Mutating a minibinder against 7,8-dihydroneopterin aldolase

The target is 7,8-dihydroneopterin aldolase from Pseudomonadota: MPKERPMLTTIQIAGLQTYGYHGLFEEERSLGQKFIFDIEAELQPVETHRDDRLDSSVRYDAVADTVVQLAGAAQYQTLETLAEAVAIGLLEQFAAIDTIAVAVSKFSPPVAHTLERLGVKIALERRNLPCAAPIRRDLAQA

The starting binder is: SEDDLDPAQVEARLRRIFERALRRFDELAANDRDLEAIRETRRKLRRAAAFALRLYRELGFPPRWTFQFLRRLLGQILDHYRNR

Folding the sequences together gives this model.
Amino acid sequence: MPKERPMLTTIQIAGLQTYGYHGLFEEERSLGQKFIFDIEAELQPVETHRDDRLDSSVRYDAVADTVVQLAGAAQYQTLETLAEAVAIGLLEQFAAIDTIAVAVSKFSPPVAHTLERLGVKIALERRNLPCAAPIRRDLAQA
Amino acid sequence: SEDDLDPAQVEARLRRIFERALRRFDELAANDRDLEAIRETRRKLRRAAAFALRLYRELGFPPRWTFQFLRRLLGQILDHYRNR
Repeated sequence: MPKERPMLTTIQIAGLQTYGYHGLFEEERSLGQKFIFDIEAELQPVETHRDDRLDSSVRYDAVADTVVQLAGAAQYQTLETLAEAVAIGLLEQFAAIDTIAVAVSKFSPPVAHTLERLGVKIALERRNLPCAAPIRRDLAQA
Repeated sequence: SEDDLDPAQVEARLRRIFERALRRFDELAANDRDLEAIRETRRKLRRAAAFALRLYRELGFPPRWTFQFLRRLLGQILDHYRNR
């Protein structure tokens, strides 16, 4: 007899605003700006949430705090690298997350077009998690 | 349209946008004891105006876009100061 399928749970964090110092322009890296993160964290399957306990799940406030910390820990030139660093850091910090999707956007992108915001989205499965730390921009200076 | 302004008019408008943000900052900071945060924020406001001017002059960004960009960036800097 096949087993009943366990529940798939996704934690969603939408519109998490951070202040960061990422960008291709030096002015972006010195002035800072708002970045918006949208996170979807698919958890490893569970049979039930009926025990009504946090220790059987991942705290979404801890996930949000980790995003803020990771976004503030370094300066990246590209949104792709920032998104990857956040995705890797979330998988490394939260063993119960099986798949992470990270979208990051700028409200004020310095591009010669009229648009509300510009961003990237990446998805990373735990089985594809690299062994090394995220690429560092400047190993010899700040 | 604003994209038809001559360069002096564009730069005057950018200056006016910056000066309004500076006045708003001075009001927000009137009773703040954190002198380092005040100096840093004022420096950022000035550099934001310089950045917008550079995008216009050197990179050919349209004037209307540049005004909107500067307003948004100054607002983000002020919000960051308020939420520190």

Every structure and change in binding described here is a computed prediction, not a laboratory measurement.

1. Q: Would F61->L likely compromise the binder's hold on the target? A: Yes, the predicted hold is far weaker. Binder F61 sits in a loop and rests against the target's P110, V111 and A112. With leucine there, the binder cannot be placed with confidence, which suggests that this nonpolar patch needs the broad face of a ring. The starting binder remains the parent sequence.

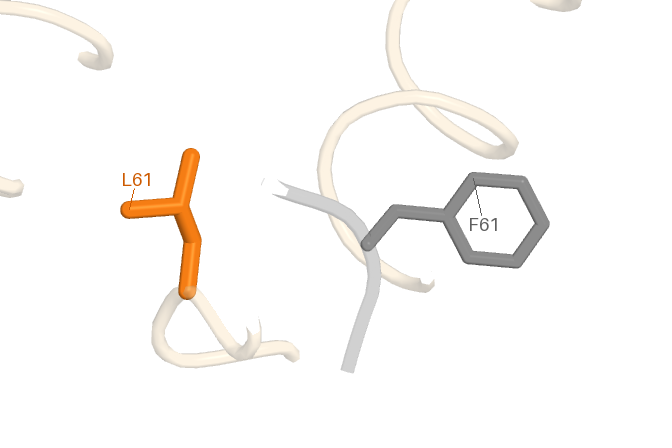
F61->L is shown with the old binder overlaid on the new pose, the old side chain gray and the new orange; target residues, blue elsewhere, are too distant to draw. Each close-up shows one of several predicted models, with close polar atoms joined by dashes; the discussion ignores those that don't recur across predictions.

2. Q: Does L59->R + Q76->D impair binding to the target? A: No, it improves predicted binding, and both mutations enter the parent sequence. In the binder's loop, R59 lies against target F25 as leucine did. On helix 3, D76 keeps glutamine's hydrogen bond to the backbone of target K34, loses the one to target S108 and adds contact with target Q33. A negative charge may suit the neighboring lysine, but neither mutation can be credited alone.

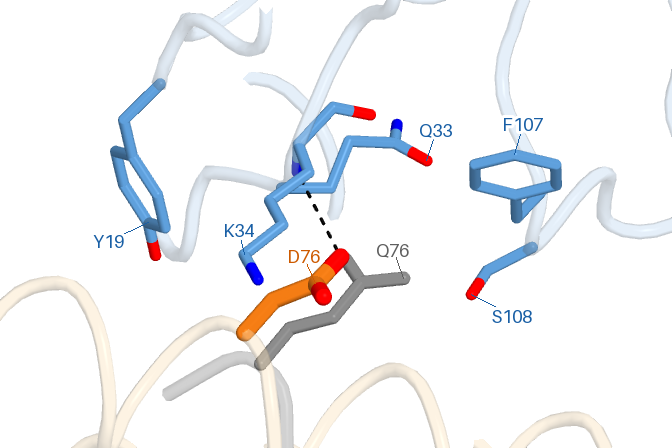
Q76->D is shown with target Y19, Q33, K34, F107 and S108.

3. Q: Would F18->E + P62->V be considered an affinity-maturing change? A: Yes, computed affinity rises, and both mutations are carried forward. Binder position 18, on helix 1, has no lasting contact with the target before or after. In the binder's loop, P62 rests on target A112, whereas V62 only grazes target T114. These contacts do not explain the gain.

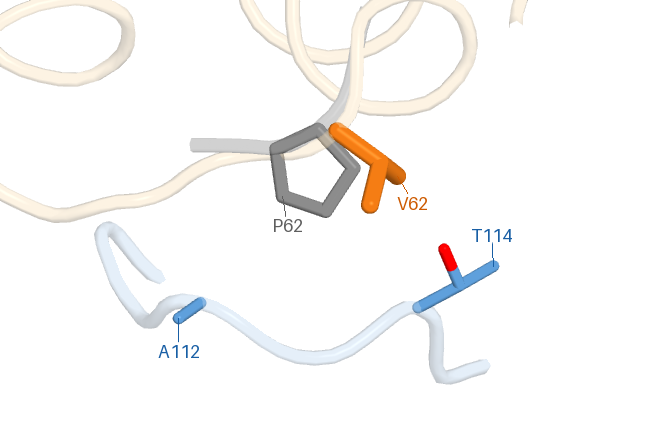
P62->V is shown with target A112 and T114.

4. Q: Would R54->V + F61->D likely loosen the binder's hold? A: Yes, the modelled hold weakens, so the parent sequence stays. Valine on helix 2 gives up the salt bridge to target E27. Aspartate keeps contact with target A112 but loses P110 and V111, and binder R59 leaves target F25 for the backbone of P110. The lost charge pair, the new charge beside a nonpolar patch, or both could be responsible.

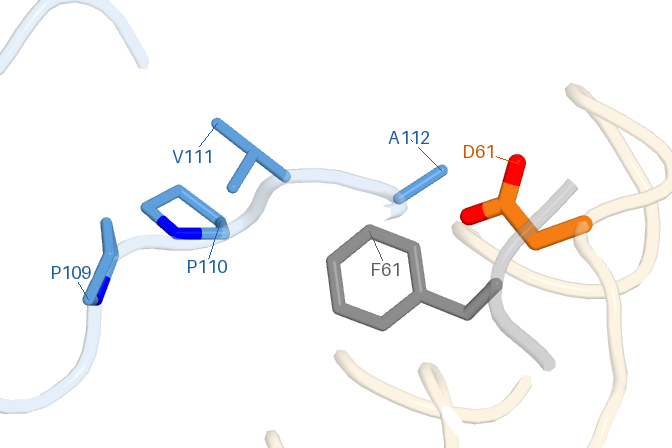
F61->D is shown with target P109, P110, V111 and A112.

5. Q: Does K44->F + D76->A impair binding? A: Yes, predicted binding is severely impaired, and the pair is dropped. In the parent sequence, K44 on helix 2 leans on target L31, while D76 touches target K34 and hydrogen-bonds to its backbone. The variant has no reliable placement. Both mutations trade a charge for a nonpolar group, and their effects cannot be separated.

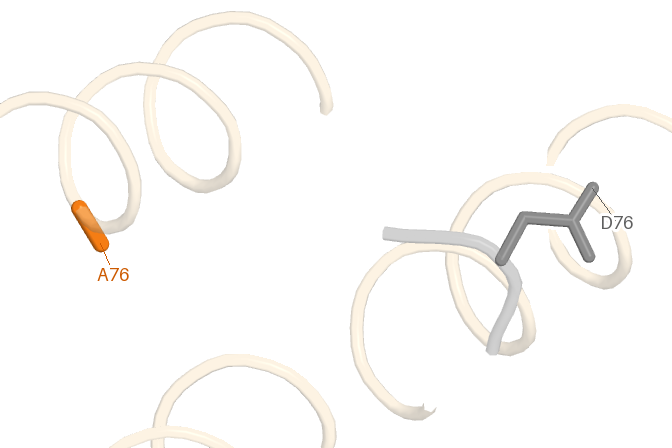
D76->A is shown with the old binder overlaid on the new pose and no target residue near enough to draw.

6. Q: Would R59->V count as affinity-maturing? A: No, it erodes predicted affinity, and R59 stays. Arginine reaches from the binder's loop to lie against target F25, which valine hardly brushes. Since the original leucine also reaches that ring, the problem is probably valine's shorter side chain.

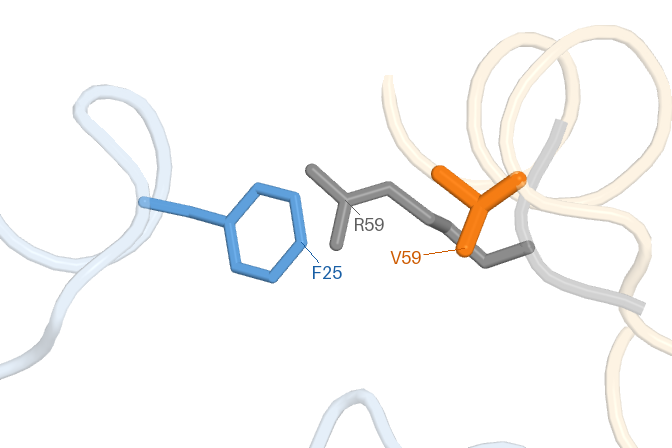
R59->V is shown with target F25.

7. Q: Would K44->L likely compromise the hold on the target? A: Yes, the computed hold is much weaker, so the parent sequence stands. Leucine still meets target L31, and binder W65 gains contacts with target V111 and H113. However, binder R47 loses its salt bridge to target E26, while binder L55 and F69 part from target P110 and S108, respectively. Replacing lysine appears to shift how the binder sits, even though the local contact survives.

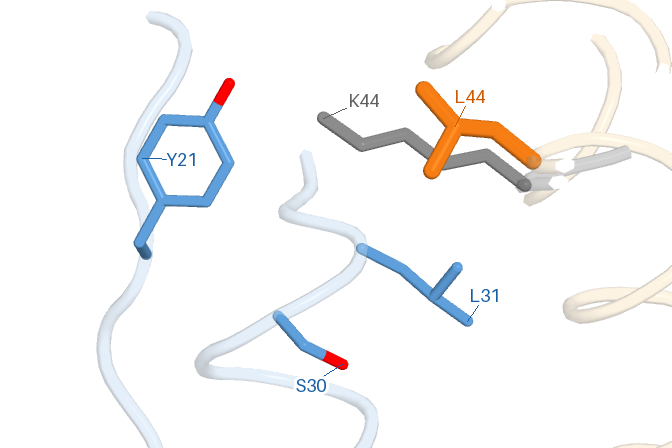
K44->L is shown with target Y21, S30 and L31.

8. Q: Does F51->G + R72->W impair binding? A: Yes, modelled binding falls sharply, and neither mutation is kept. In the parent sequence, F51 on helix 2 nestles among target F25, E27, E28 and P110. R72, on helix 3, lies against target F107 and hydrogen-bonds to its backbone. The variant's position is too uncertain to read contacts from. Glycine removes the ring and tends to destabilize helices, while tryptophan is bulky and uncharged, so either could do harm.

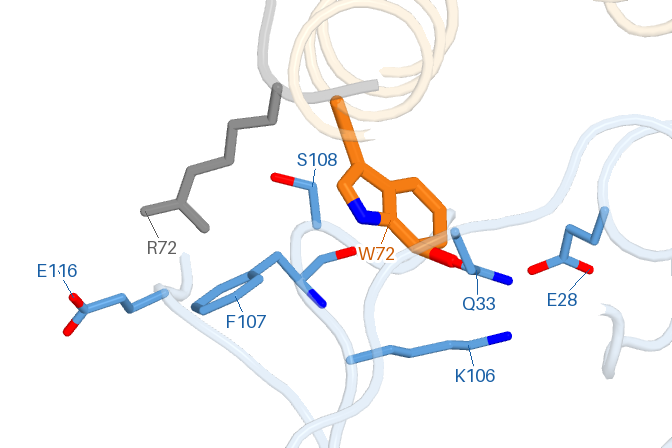
R72->W is shown with target E28, Q33, K106, F107, S108 and E116.

9. Q: Would D76->Y + H80->F mature affinity? A: No, predicted affinity drops steeply, and the parent sequence is retained. Binder Y76 touches target K34 and F107 but lacks aspartate's hydrogen bond to the K34 backbone. Binder F80 loses histidine's contact with target Y19 and its hydrogen bond to target Y21. The salt bridge from binder D79 to target K34 also goes. Together, these losses suggest that this end of helix 3 depends on polar pairing more than on aromatic bulk.

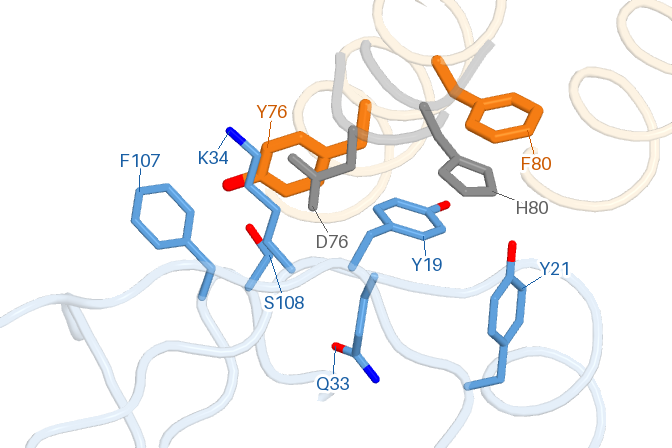
D76->Y + H80->F is shown with target Y19, Y21, Q33, K34, F107 and S108.

10. Q: Would F69->I + H80->I likely weaken the binder's hold? A: Yes, the expected hold is far weaker, and the pair is set aside. On helix 3 of the parent sequence, F69 covers target S108, P109 and P110, while H80 engages target Y19 and Y21. No dependable bound arrangement emerges with the isoleucines. They offer neither a flat ring nor a side-chain hydrogen bond, though which loss matters more is unresolved.

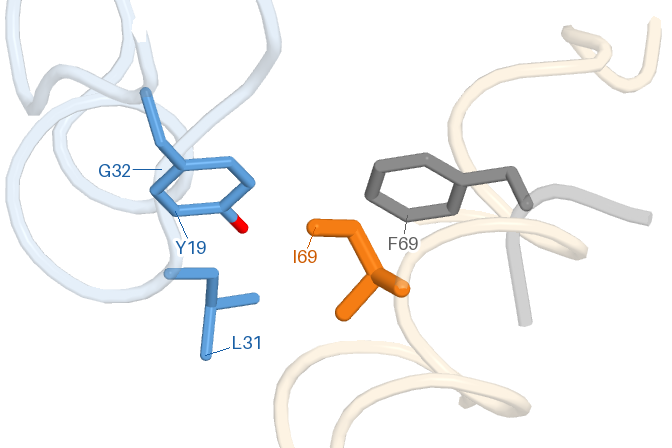
F69->I is shown with target Y19, L31 and G32, with the old binder overlaid on the new pose.

11. Q: Does F51->L + Q68->F impair binding? A: Yes, predicted binding suffers greatly, leaving the parent sequence unchanged. Leucine replaces the binder ring that spans target F25, E27, E28 and P110, while binder Q68 has no persistent contact to lose. The variant cannot be positioned reliably. Losing the ring is a plausible cause, but the new phenylalanine may also contribute.

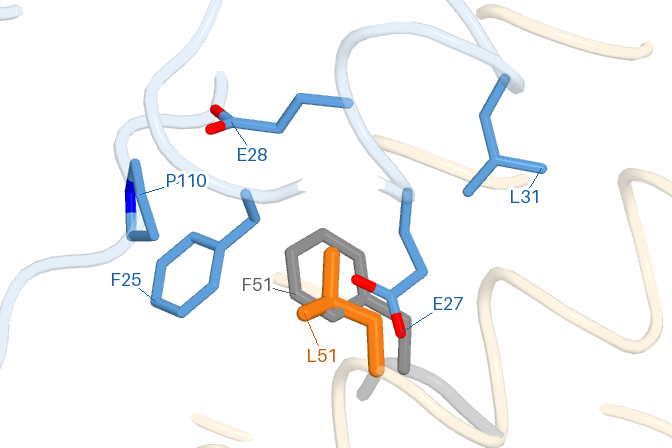
F51->L is shown with target F25, E27, E28, L31 and P110.

12. Q: Would R47->V + F61->V be an affinity-maturing change? A: No, it heavily erodes computed affinity and is discarded. On helix 2, V47 still touches target L31 but forfeits arginine's salt bridge to target E26 and hydrogen bond to target S30. Binder V61 reaches target A112 but no longer P110 or V111. Each valine preserves only part of its predecessor's role, so both may share in the decline.

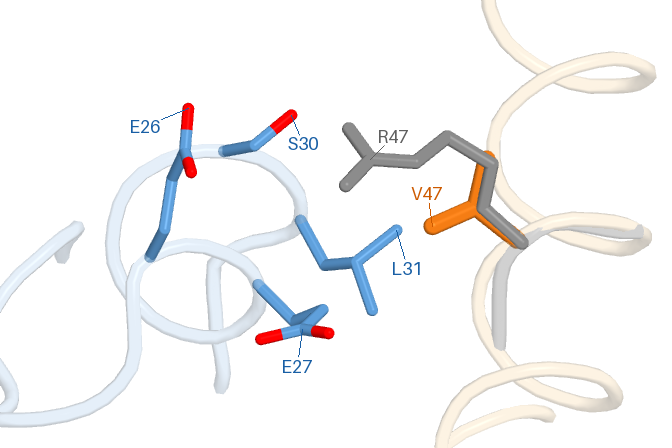
R47->V is shown with target E26, E27, S30 and L31.

13. Q: Would K44->V likely compromise the hold? A: Yes, the predicted hold loosens, and K44 stays. Valine maintains contact with target L31, and the backbone of binder R72 gains a hydrogen bond to target S108, so the contacts leave the decline unexplained. As leucine also fares worse here, lysine's length or charge may supply something that nonpolar contact does not.

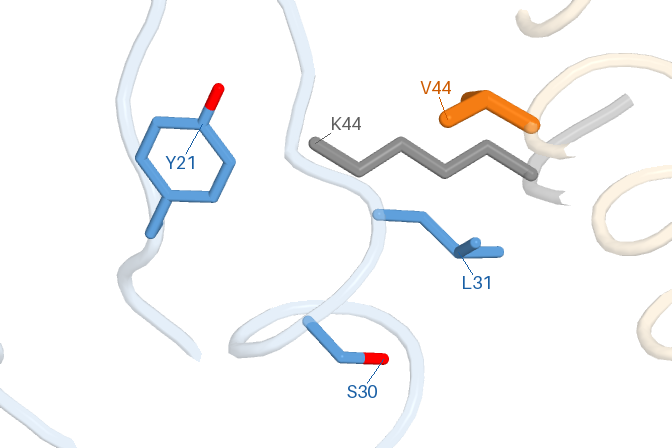
K44->V is shown with target Y21, S30 and L31.

14. Q: Does R54->K + R72->T impair binding? A: Yes, modelled binding is impaired, so both arginines remain. Binder K54 preserves the salt bridge to target E27. Binder T72 merely skims target F107 and S108, without arginine's hydrogen bond to the F107 backbone. Binder F51 and F69 also lose touch with target P110 and P109, respectively. Threonine's short reach seems the likelier cause, although this trial does not isolate it.

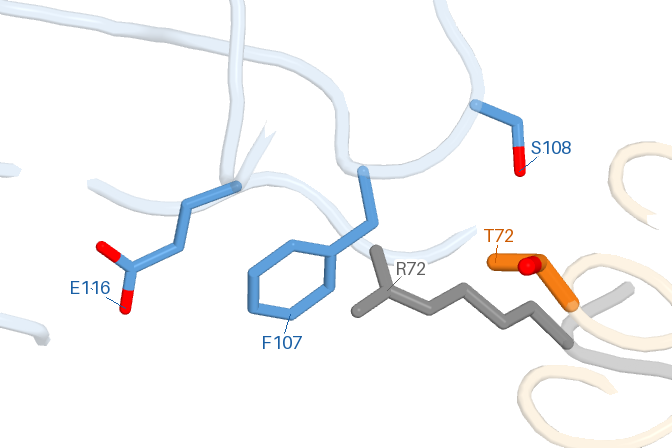
R72->T is shown with target F107, S108 and E116.

15. Q: Would F51->W + F61->Y be considered affinity-maturing? A: No, predicted affinity declines, and the pair is not adopted. Binder W51 meets the same target residues as phenylalanine. Binder Y61 stays against target P110, V111 and A112, adding hydrogen bonds to the backbones of P110 and V111. Meanwhile, binder L55 loses contact with target F25 and P110. The new bonds may come at the expense of neighboring packing.

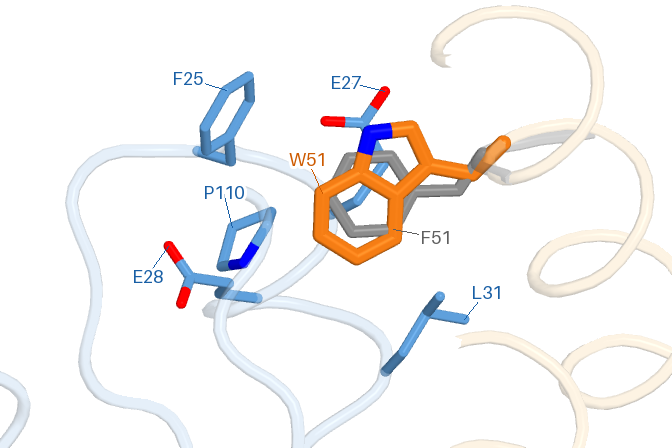
F51->W is shown with target F25, E27, E28, L31 and P110.

16. Q: Would F51->W alone likely compromise the hold? A: Unlikely; the hold is predicted to tighten, and W51 joins the parent sequence. Like phenylalanine, tryptophan contacts target F25, E27, E28 and P110, and its larger ring system may cover that surface more fully. The comparison points to F61->Y as the liability in trial 15, at least alongside W51.

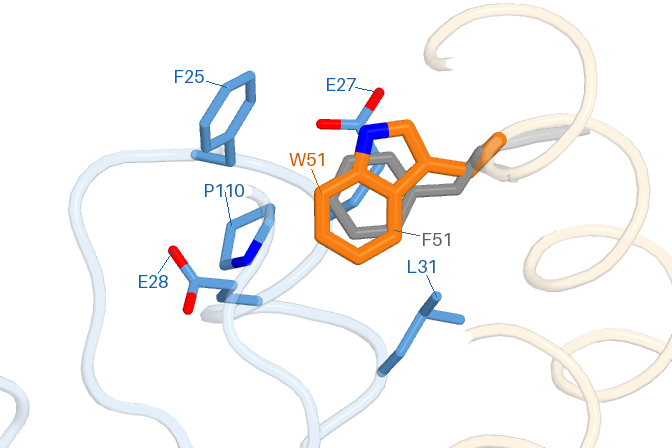
F51->W is shown with target F25, E27, E28, L31 and P110.

The best design carries F18->E + F51->W + L59->R + P62->V + Q76->D. Its interface is modelled with confidence, and it is predicted to bind far better than the starting binder: SEDDLDPAQVEARLRRIEERALRRFDELAANDRDLEAIRETRRKLRRAAAWALRLYRERGFVPRWTFQFLRRLLGDILDHYRNR

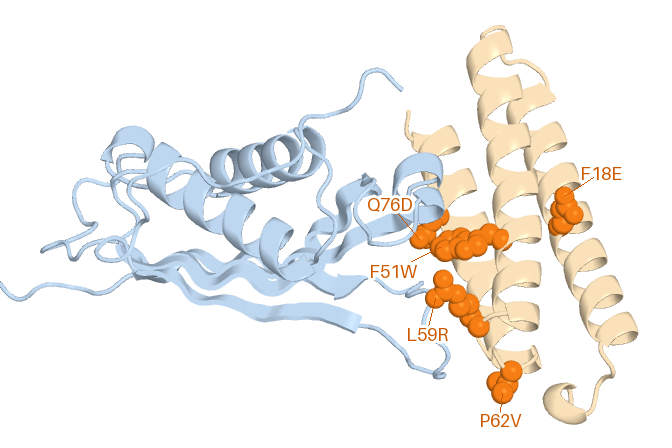
The whole final complex is shown with the target pale blue, the binder pale orange and the side chains that differ from the start as orange spheres.

For this target, the predictions favor a binder with an aromatic center. Tryptophan at binder position 51 spans the target's F25, E27, E28 and P110, while binder F61, W65 and F69 cover the target loop from S108 to T114. Phenylalanine is the best supported choice at position 61, and position 59 needs enough length to reach target F25.

Around that center, the predictions favor charged and polar side chains. On helix 2, these are K44 beside target L31 and Y21, and R47 and R54 opposite target E26 and E27. On helix 3, they are R72 reaching the backbone of target F107, D76 and D79 at target K34, and H80 against target Y19.

The clearest things to avoid in the binder are leucine at 61, valine at 59, and leucine or valine at 44, each of which lowers predicted binding on its own. Paired mutations also argue, less directly, against tyrosine at 61, smaller side chains at 51, 69 or 72, and nonpolar replacements for the residues that form salt bridges and hydrogen bonds.